Scientist: The target is a protease inhibitor I42 family protein from an unclassified Roseateles, possibly just one domain of it. The binder is a nanobody, numbered sequentially along its chain.

Target: MRLKFEAGKPFELKLGSAPSTGYLWEPLTPPAGLRVSELAMEQVAAPSPGDGGQQVFQVLADKPGHYVLAFQYKRRWEREPIETRVIELDLY

Starting nanobody: QVQLQESGGGLVQPGGSLRLSCAASGLTVSRSTTGWFRQAPGKEREFVAMIVRNTDDTDYADSVKGRFTISRDNGKNTVYLQMDSLKPEDTAVYYCAADRIVSLDYRYPEFWDSWGQGTQVTVSS

Structure prediction before any mutation:
């Protein structure tokens, strides 16, 4: 999946999760110049009652460029993920 | 308050075309991810198409790829679904959806914030 965003402004990405099972998305180490952090649900601008099954990540790149961002779906105490997602970001 | 209103549905013969419109208020379509889902009788709501905020990047369900085109008109704050080469299996209620946050699970209806009420498309001889 390839997404385009403006550099220098933070944007958010959502992923569906099943936290009652202990499985959560974690970002892999982002490339240099890209910052990724998870937002708490109270930080999401328009939360809905069913949002307990979603994780929201804030992403910021200071400079335009092409970046690859990856997430893995795993339990925190386990080494092996059951799913990995990779996105390409074109920041302009 | 976000409101989405679909229009342009109707009865059409196989091989025909329709253009659906989704007029938005309470959000700016150029700053939102928008999409179309459909639900046939007795089936679950399924993904049709999406267009990513701030870009022309799009995705389609395999069953409509090459026949349907999603687009937006920022001046009218409206999203369109051009449906060509319609088949009887395209018969469904079509729903517009919108979200200010890009979901990587956009193919699943539960991950969209806002929905229209739907417009019926019937493809029958």
């Amino acid at each position: 999946m390839r997404l385009k965003f403006e550099a220098g402004k933070p944007f958010e990405l959502k992923l569906g999760s099943a936290p009652s099972t202990g499985y959560l998305w974690e970002p892999l180490t982002p490339p240099a110049g890209l910052r990724v952090s998870e937002l708490a649900m109270e930080q999401v601008a328009a939360p809905s009652p069913g949002d307990g099954g979603q994780q929201v990540f804030q992403v910021l790149a200071d400079k335009p460029g092409h970046y690859v961002l990856a997430f893995q779906y795993k339990r925190r105490w386990e080494r092996e993920p059951i799913e990995t997602r990779v996105i390409e970001l074109d920041l302009y | 308050q976000v409101q989405l209103q679909e229009s342009g549905g109707g009865l059409v013969q196989p091989g025909g075309s329709l253009r659906l419109s989704c007029a938005a208020s309470g959000l700016t379509v150029s700053r939102s991810t928008t999409g179309w889902f459909r639900q046939a009788p007795g089936k679950e709501r399924e993904f049709v198409a999406m267009i990513v905020r701030n870009t022309d990047d799009t995705d389609y369900a395999d069953s409509v790829k090459g026949r349907f085109t999603i687009s937006r008109d920022n001046g009218k704050n409206t999203v369109y679904l051009q449906m060509d080469s319609l088949k009887p299996e395209d018969t469904a209620v079509y729903y517009c959806a919108a979200d200010r946050i890009v979901s990587l699970d956009y193919r699943y209806p539960e991950f969209w914030d806002s929905w229209g009420q739907g417009t019926q498309v019937t493809v029958s001889s």

Where does it sit?

Colleague: Mainly on the target's strands, around L3 to F5, E12 to G16, R85 and I87, with CDR3 making most of the contacts and CDR2 the rest. Nothing here has been made or measured; structures and binding effects are all predictions.

Scientist: Take the starting nanobody as the reference, replaced whenever a mutant beats it. True or false: Y106P in CDR3 weakens predicted binding.

Colleague: True. Y106 rests against the target's M1, and with proline the model finds no reliable pose. Losing the broad ring and constraining the backbone could both contribute.

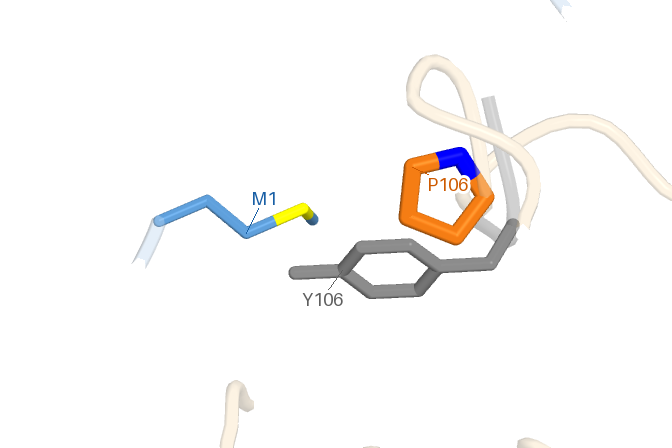
Y106P beside target M1, with the old side chain gray, the new one orange and target residues blue. In every panel, a dashed line is a polar contact in that particular model; some don't hold up in repeat predictions, and the text doesn't count them.

Scientist: Tell me plainly whether D105N helps or harms.

Colleague: It harms predicted binding. D105 forms a salt bridge with target R85 and hydrogen-bonds to the backbone of target G16. The mutant's placement is uncertain, but asparagine is nearly the same shape, so the missing charge is the likely cause.

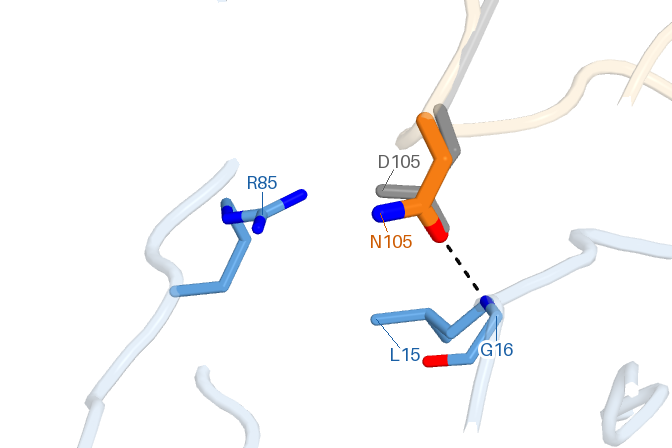
D105N with target L15, G16 and R85.

Scientist: Does S103D show enhanced affinity over the reference?

Colleague: No, predicted affinity is diminished. S103 lies against target K14, so an acid might look attractive, yet no dependable pose emerges. Perhaps aspartate is too large or too costly to bury there.

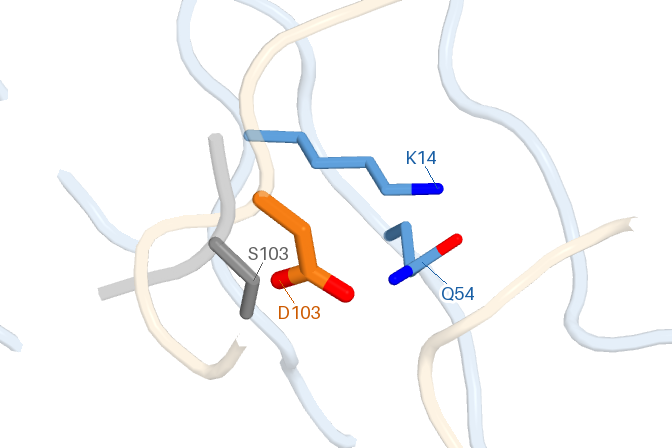
S103D with target K14 and Q54.

Scientist: Tighter or looser after D99P, V102T, L104N and D113S together?

Colleague: Much looser in the model, with no settled pose. In the reference, both aspartates form salt bridges with target K14, while V102 and L104 hydrogen-bond to its backbone and cover hydrophobic target residues. The mutant sacrifices charge and nonpolar surface at once, so no single mutation can be blamed.

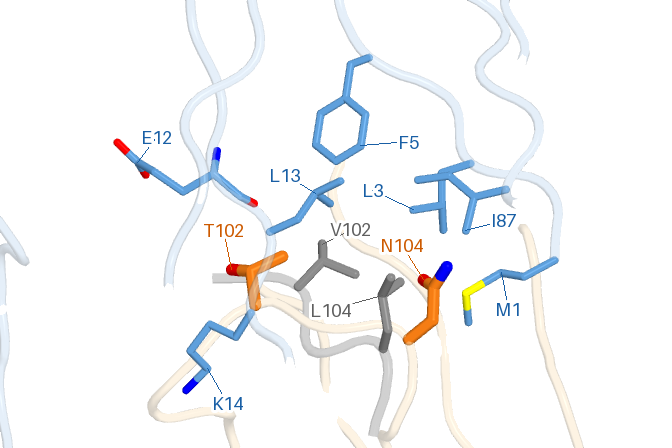
L104N and V102T laid onto the reference pose, with target L3, F5, L13, K14 and I87 among the residues drawn.

Scientist: Does D99Y alone strengthen the hold?

Colleague: No, predicted binding gets far weaker, and the complex becomes uncertain. Tyrosine cannot replace the salt bridge to target K14, and its bulk may add to the trouble.

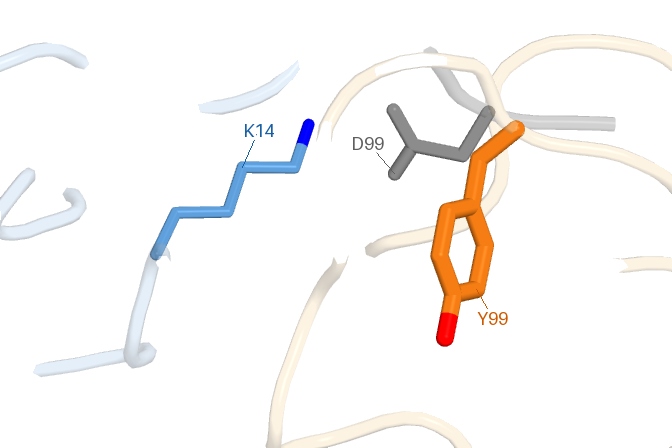
D99Y beside target K14.

Scientist: Would you keep Y106V or drop it?

Colleague: Drop it; predicted binding suffers badly, with no convincing placement. Valine is hydrophobic but short. Taken with proline, it suggests that target M1 prefers tyrosine's broad ring.

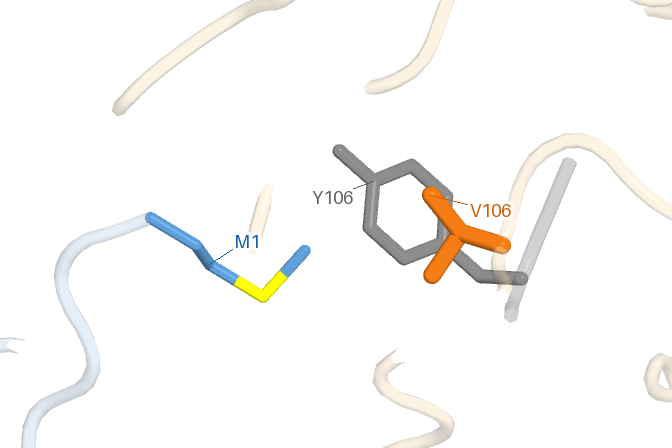
Y106V beside target M1.

Scientist: True or false: R53P in CDR2 with E110Q in CDR3 makes a weaker binder.

Colleague: False, it is predicted to be stronger, and becomes the reference. R53 lies against target F5, whereas P53 only grazes target K4; position 110 loses a faint touch with target Q54. Nearby, the binder's N54 and D57 gain hydrogen bonds to the backbone of target K4 and R2, and T55 reaches target L3, although V102 leaves target F5. Proline may shape CDR2 favorably, but neither mutation is isolated.

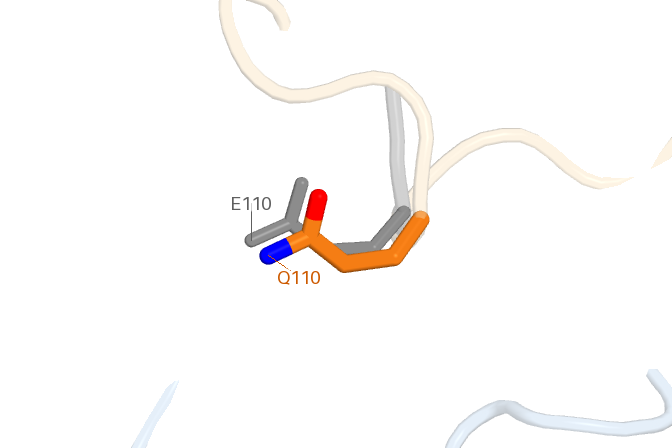
E110Q, with no target residue near enough to draw.

Scientist: Do I101S and Y106R together help or harm?

Colleague: They harm predicted binding and leave the pose unresolved. I101 spans target E12, L13 and K14, and Y106 covers target M1. Serine offers less surface and arginine swaps a ring for a charge; either could be responsible.

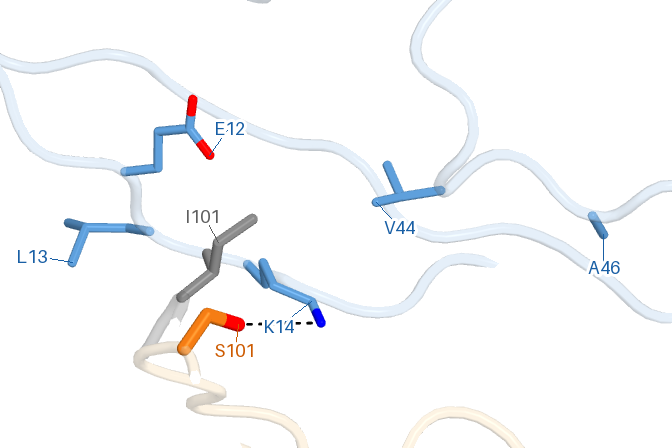
I101S with target E12, L13, K14, V44 and A46.

Scientist: Is affinity enhanced by combining T55N, R100K, L104A and Y106L?

Colleague: No, it is predicted to fall sharply, and the model cannot place the mutant reliably. In the reference, T55 lines target R2 to K4, R100 just brushes target A46, and Y106 meets target M1. Shrinking L104, which covers target L15 and I87, is one suspect among several.

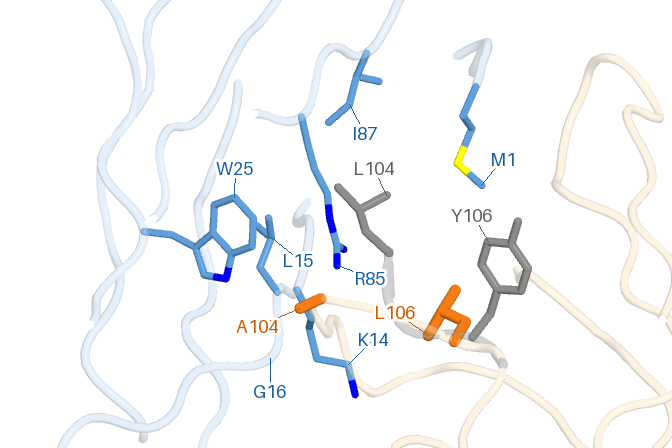
L104A and Y106L laid onto the reference pose, with target M1, L15, R85 and I87 among the residues drawn.

Scientist: Tighter or looser with P53W, T55E, I101Q and D105N?

Colleague: Far looser, by prediction, with no trustworthy pose. CDR2 gains bulk and charge near target K4, I101 turns polar, and D105 loses its charge beside target R85. D105N is already unfavorable alone, but the others' shares are unknown.

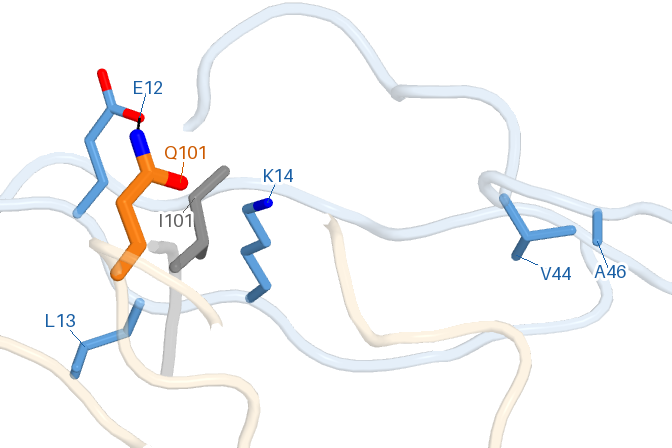
I101Q with target E12, L13, K14, V44 and A46.

Scientist: Does L104H strengthen the hold?

Colleague: No, modelled binding weakens greatly and the placement is unclear. Leucine fits against target L15 and I87 while its backbone bonds to target K14 and R85. A flat, polar histidine probably suits that hydrophobic patch poorly.

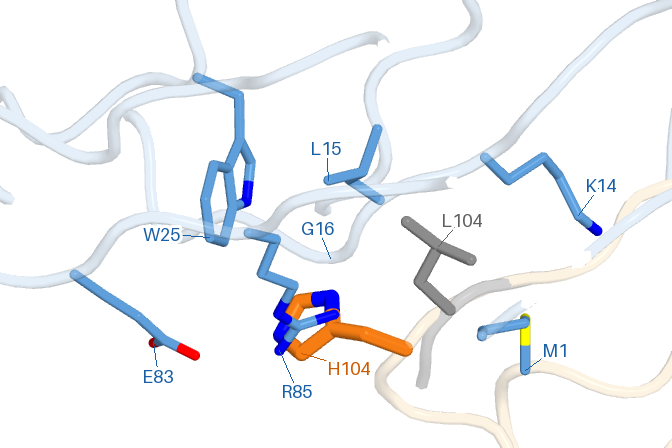
L104H laid onto the reference pose, with target M1, K14, L15, W25 and R85 among the residues drawn.

Scientist: Keep or drop D105K with D113N?

Colleague: Drop it; predicted binding suffers severely, and no firm pose remains. Lysine would put a positive charge beside target R85, plausibly turning attraction into repulsion. D113, hydrogen-bonded to target S48 in this reference, changes too, so its part is unresolved.

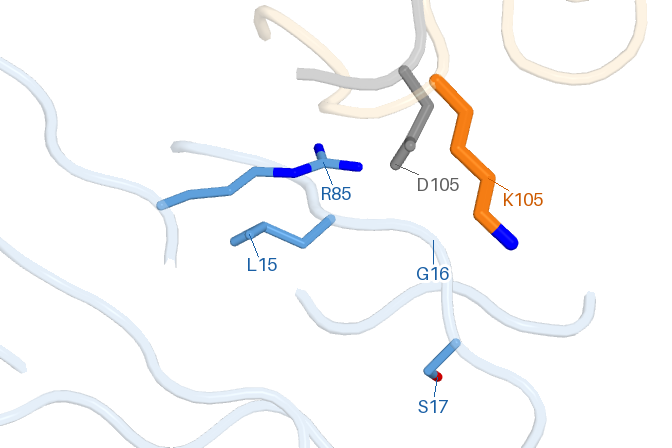
D105K laid onto the reference pose, with target L15, G16, S17 and R85.

Scientist: True or false: T33S in CDR1, plus V102Q, F111S and D113K, weakens binding.

Colleague: False, predicted binding improves, and this is the new reference. The pose shifts. Q102 retains valine's contacts with target L3, L13 and the K14 backbone. Position 111 trades packing on target G16 and Q54 for a backbone hydrogen bond to target K14. Position 113 leaves target S48 and skims target E42, while position 33 makes no lasting contact either way.

The binder's L104 now reaches target F71 and Q110 meets target V44, though CDR2 loses some contacts and D99 nears the like-charged target E42. The credit belongs to the set.

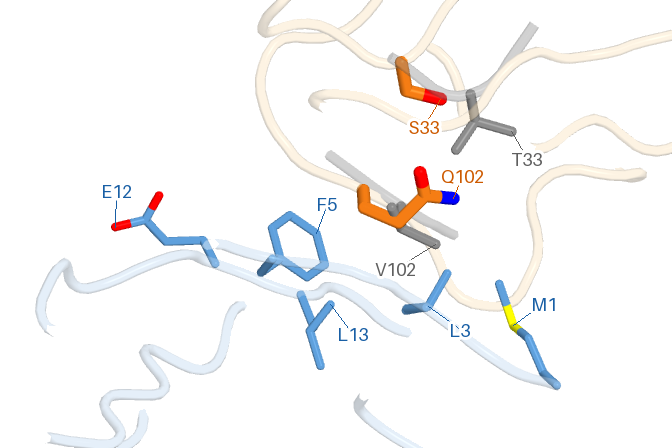
V102Q and T33S, with target M1, L3, F5, E12 and L13.

Scientist: Does Q102S help or harm?

Colleague: It harms predicted binding. The backbone bond to target K14 survives, but packing on target L3 and L13 disappears, as does Q110's contact with target V44. Serine seems too short to cover what valine and glutamine both reach.

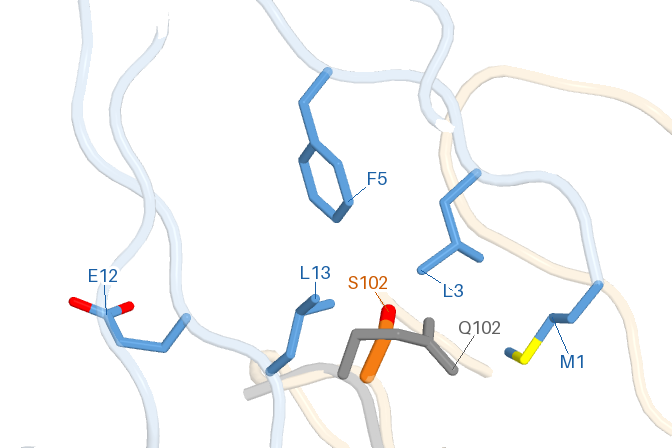
Q102S with target M1, L3, F5, E12 and L13.

Scientist: Does D105E show enhanced affinity?

Colleague: No, predicted affinity is comparable, so the reference stays. Glutamate preserves the bonds to target R85 and G16 and adds packing on target L15, while Q110 loses target V44. Given asparagine and lysine earlier, charge appears to matter more than length.

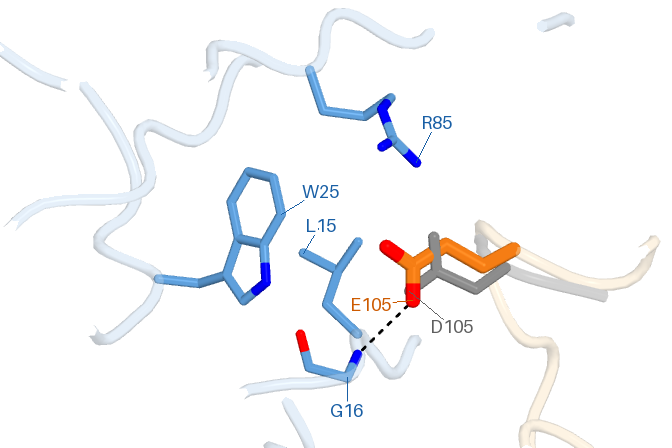
D105E with target L15, G16, W25 and R85.

Scientist: Tighter or looser after L104I and Q110Y?

Colleague: Looser, as modelled. Isoleucine keeps target M1, L15 and I87 but loses F71 and the backbone bond to R85. Y110 meets target V44 as glutamine does, and S111 gains a bond to target Q54. Isoleucine's branching may fit less well, though tyrosine could contribute.

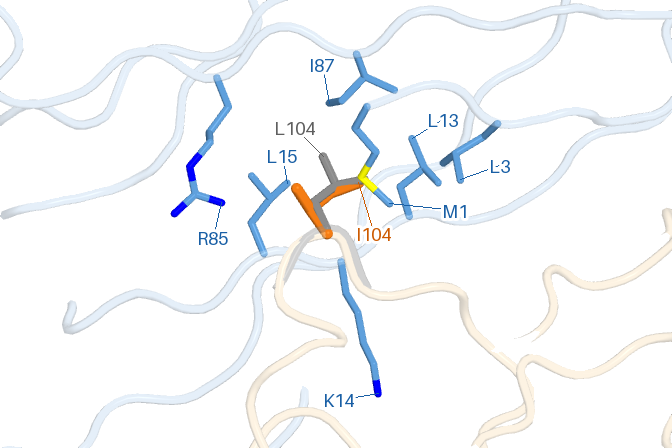
L104I with target M1, L3, L13, K14, L15, R85 and I87.

Scientist: Does L104P strengthen the hold?

Colleague: No, predicted binding is far weaker. Proline still touches target L15 and I87, but loses M1, F71 and the backbone bonds to K14 and R85. The pose shifts, and Q102 leaves target L3 and L13; new contacts with target M1 and K4 do not compensate. Proline lacks a backbone NH, which probably disrupts pairing with the target's strand.

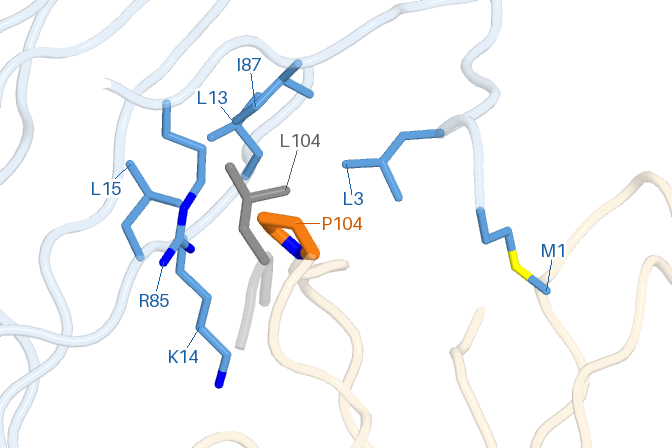
L104P with target M1, L3, L13, K14, L15, R85 and I87.

Scientist: Would you keep T55S in CDR2 or drop it?

Colleague: Keep it; predicted binding improves. Serine rests on target K4 just as threonine does, while the binder's V52 regains target L3 and S103 gains a hydrogen bond to target Q54. Removing a methyl may let the loops settle, though the local contact doesn't explain the gain.

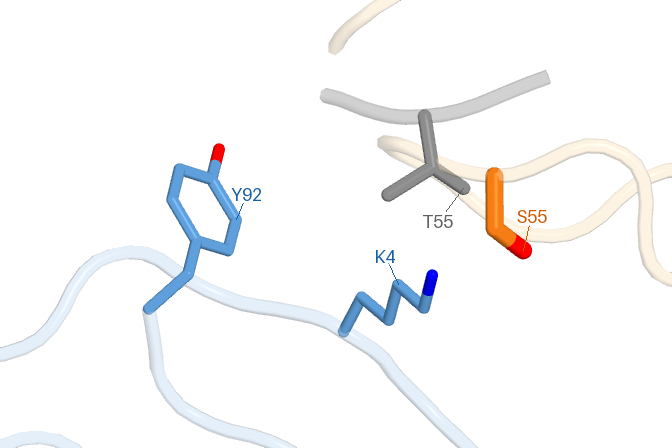
T55S with target K4 and Y92.

Scientist: Which design is best overall?

Colleague: That one, carrying T33S, R53P, T55S, V102Q, E110Q, F111S and D113K. Its predicted binding is far better than the starting nanobody's, and its interface is modelled with confidence.

Final nanobody: QVQLQESGGGLVQPGGSLRLSCAASGLTVSRSSTGWFRQAPGKEREFVAMIVPNSDDTDYADSVKGRFTISRDNGKNTVYLQMDSLKPEDTAVYYCAADRIQSLDYRYPQSWKSWGQGTQVTVSS

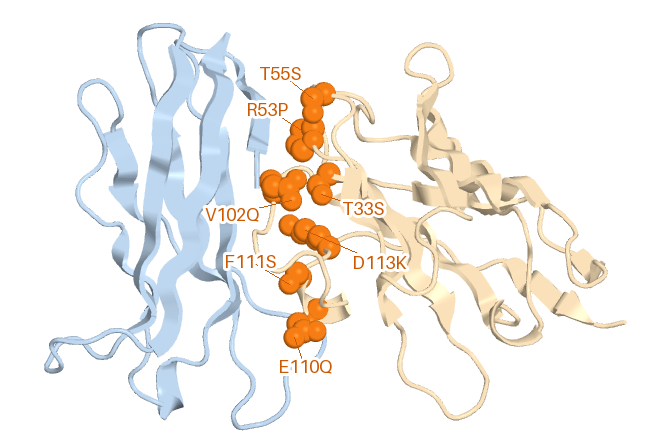
The final complex, with the target pale blue, the binder pale orange and side chains that differ from the start as orange spheres.

Scientist: So what does this target want from a binder?

Colleague: The predictions favor a CDR3 that pairs with the backbone of target K14 through positions 102 and 104. They favor leucine at 104 for the target's L15, F71 and I87 patch, enough side chain at 102 to cover target L3 and L13, and tyrosine at 106 against target M1. Isoleucine at 101 looks worth retaining, though it never changes alone. Target K14 calls for aspartate at binder position 99, and target R85 for either acid at 105. Serine suits 103 and 55, with CDR2 lying along target L3 to F5.

They argue against removing those two negative charges, putting aspartate at 103, shrinking 102 to serine, replacing the ring at 106, or placing proline or a polar side chain at 104.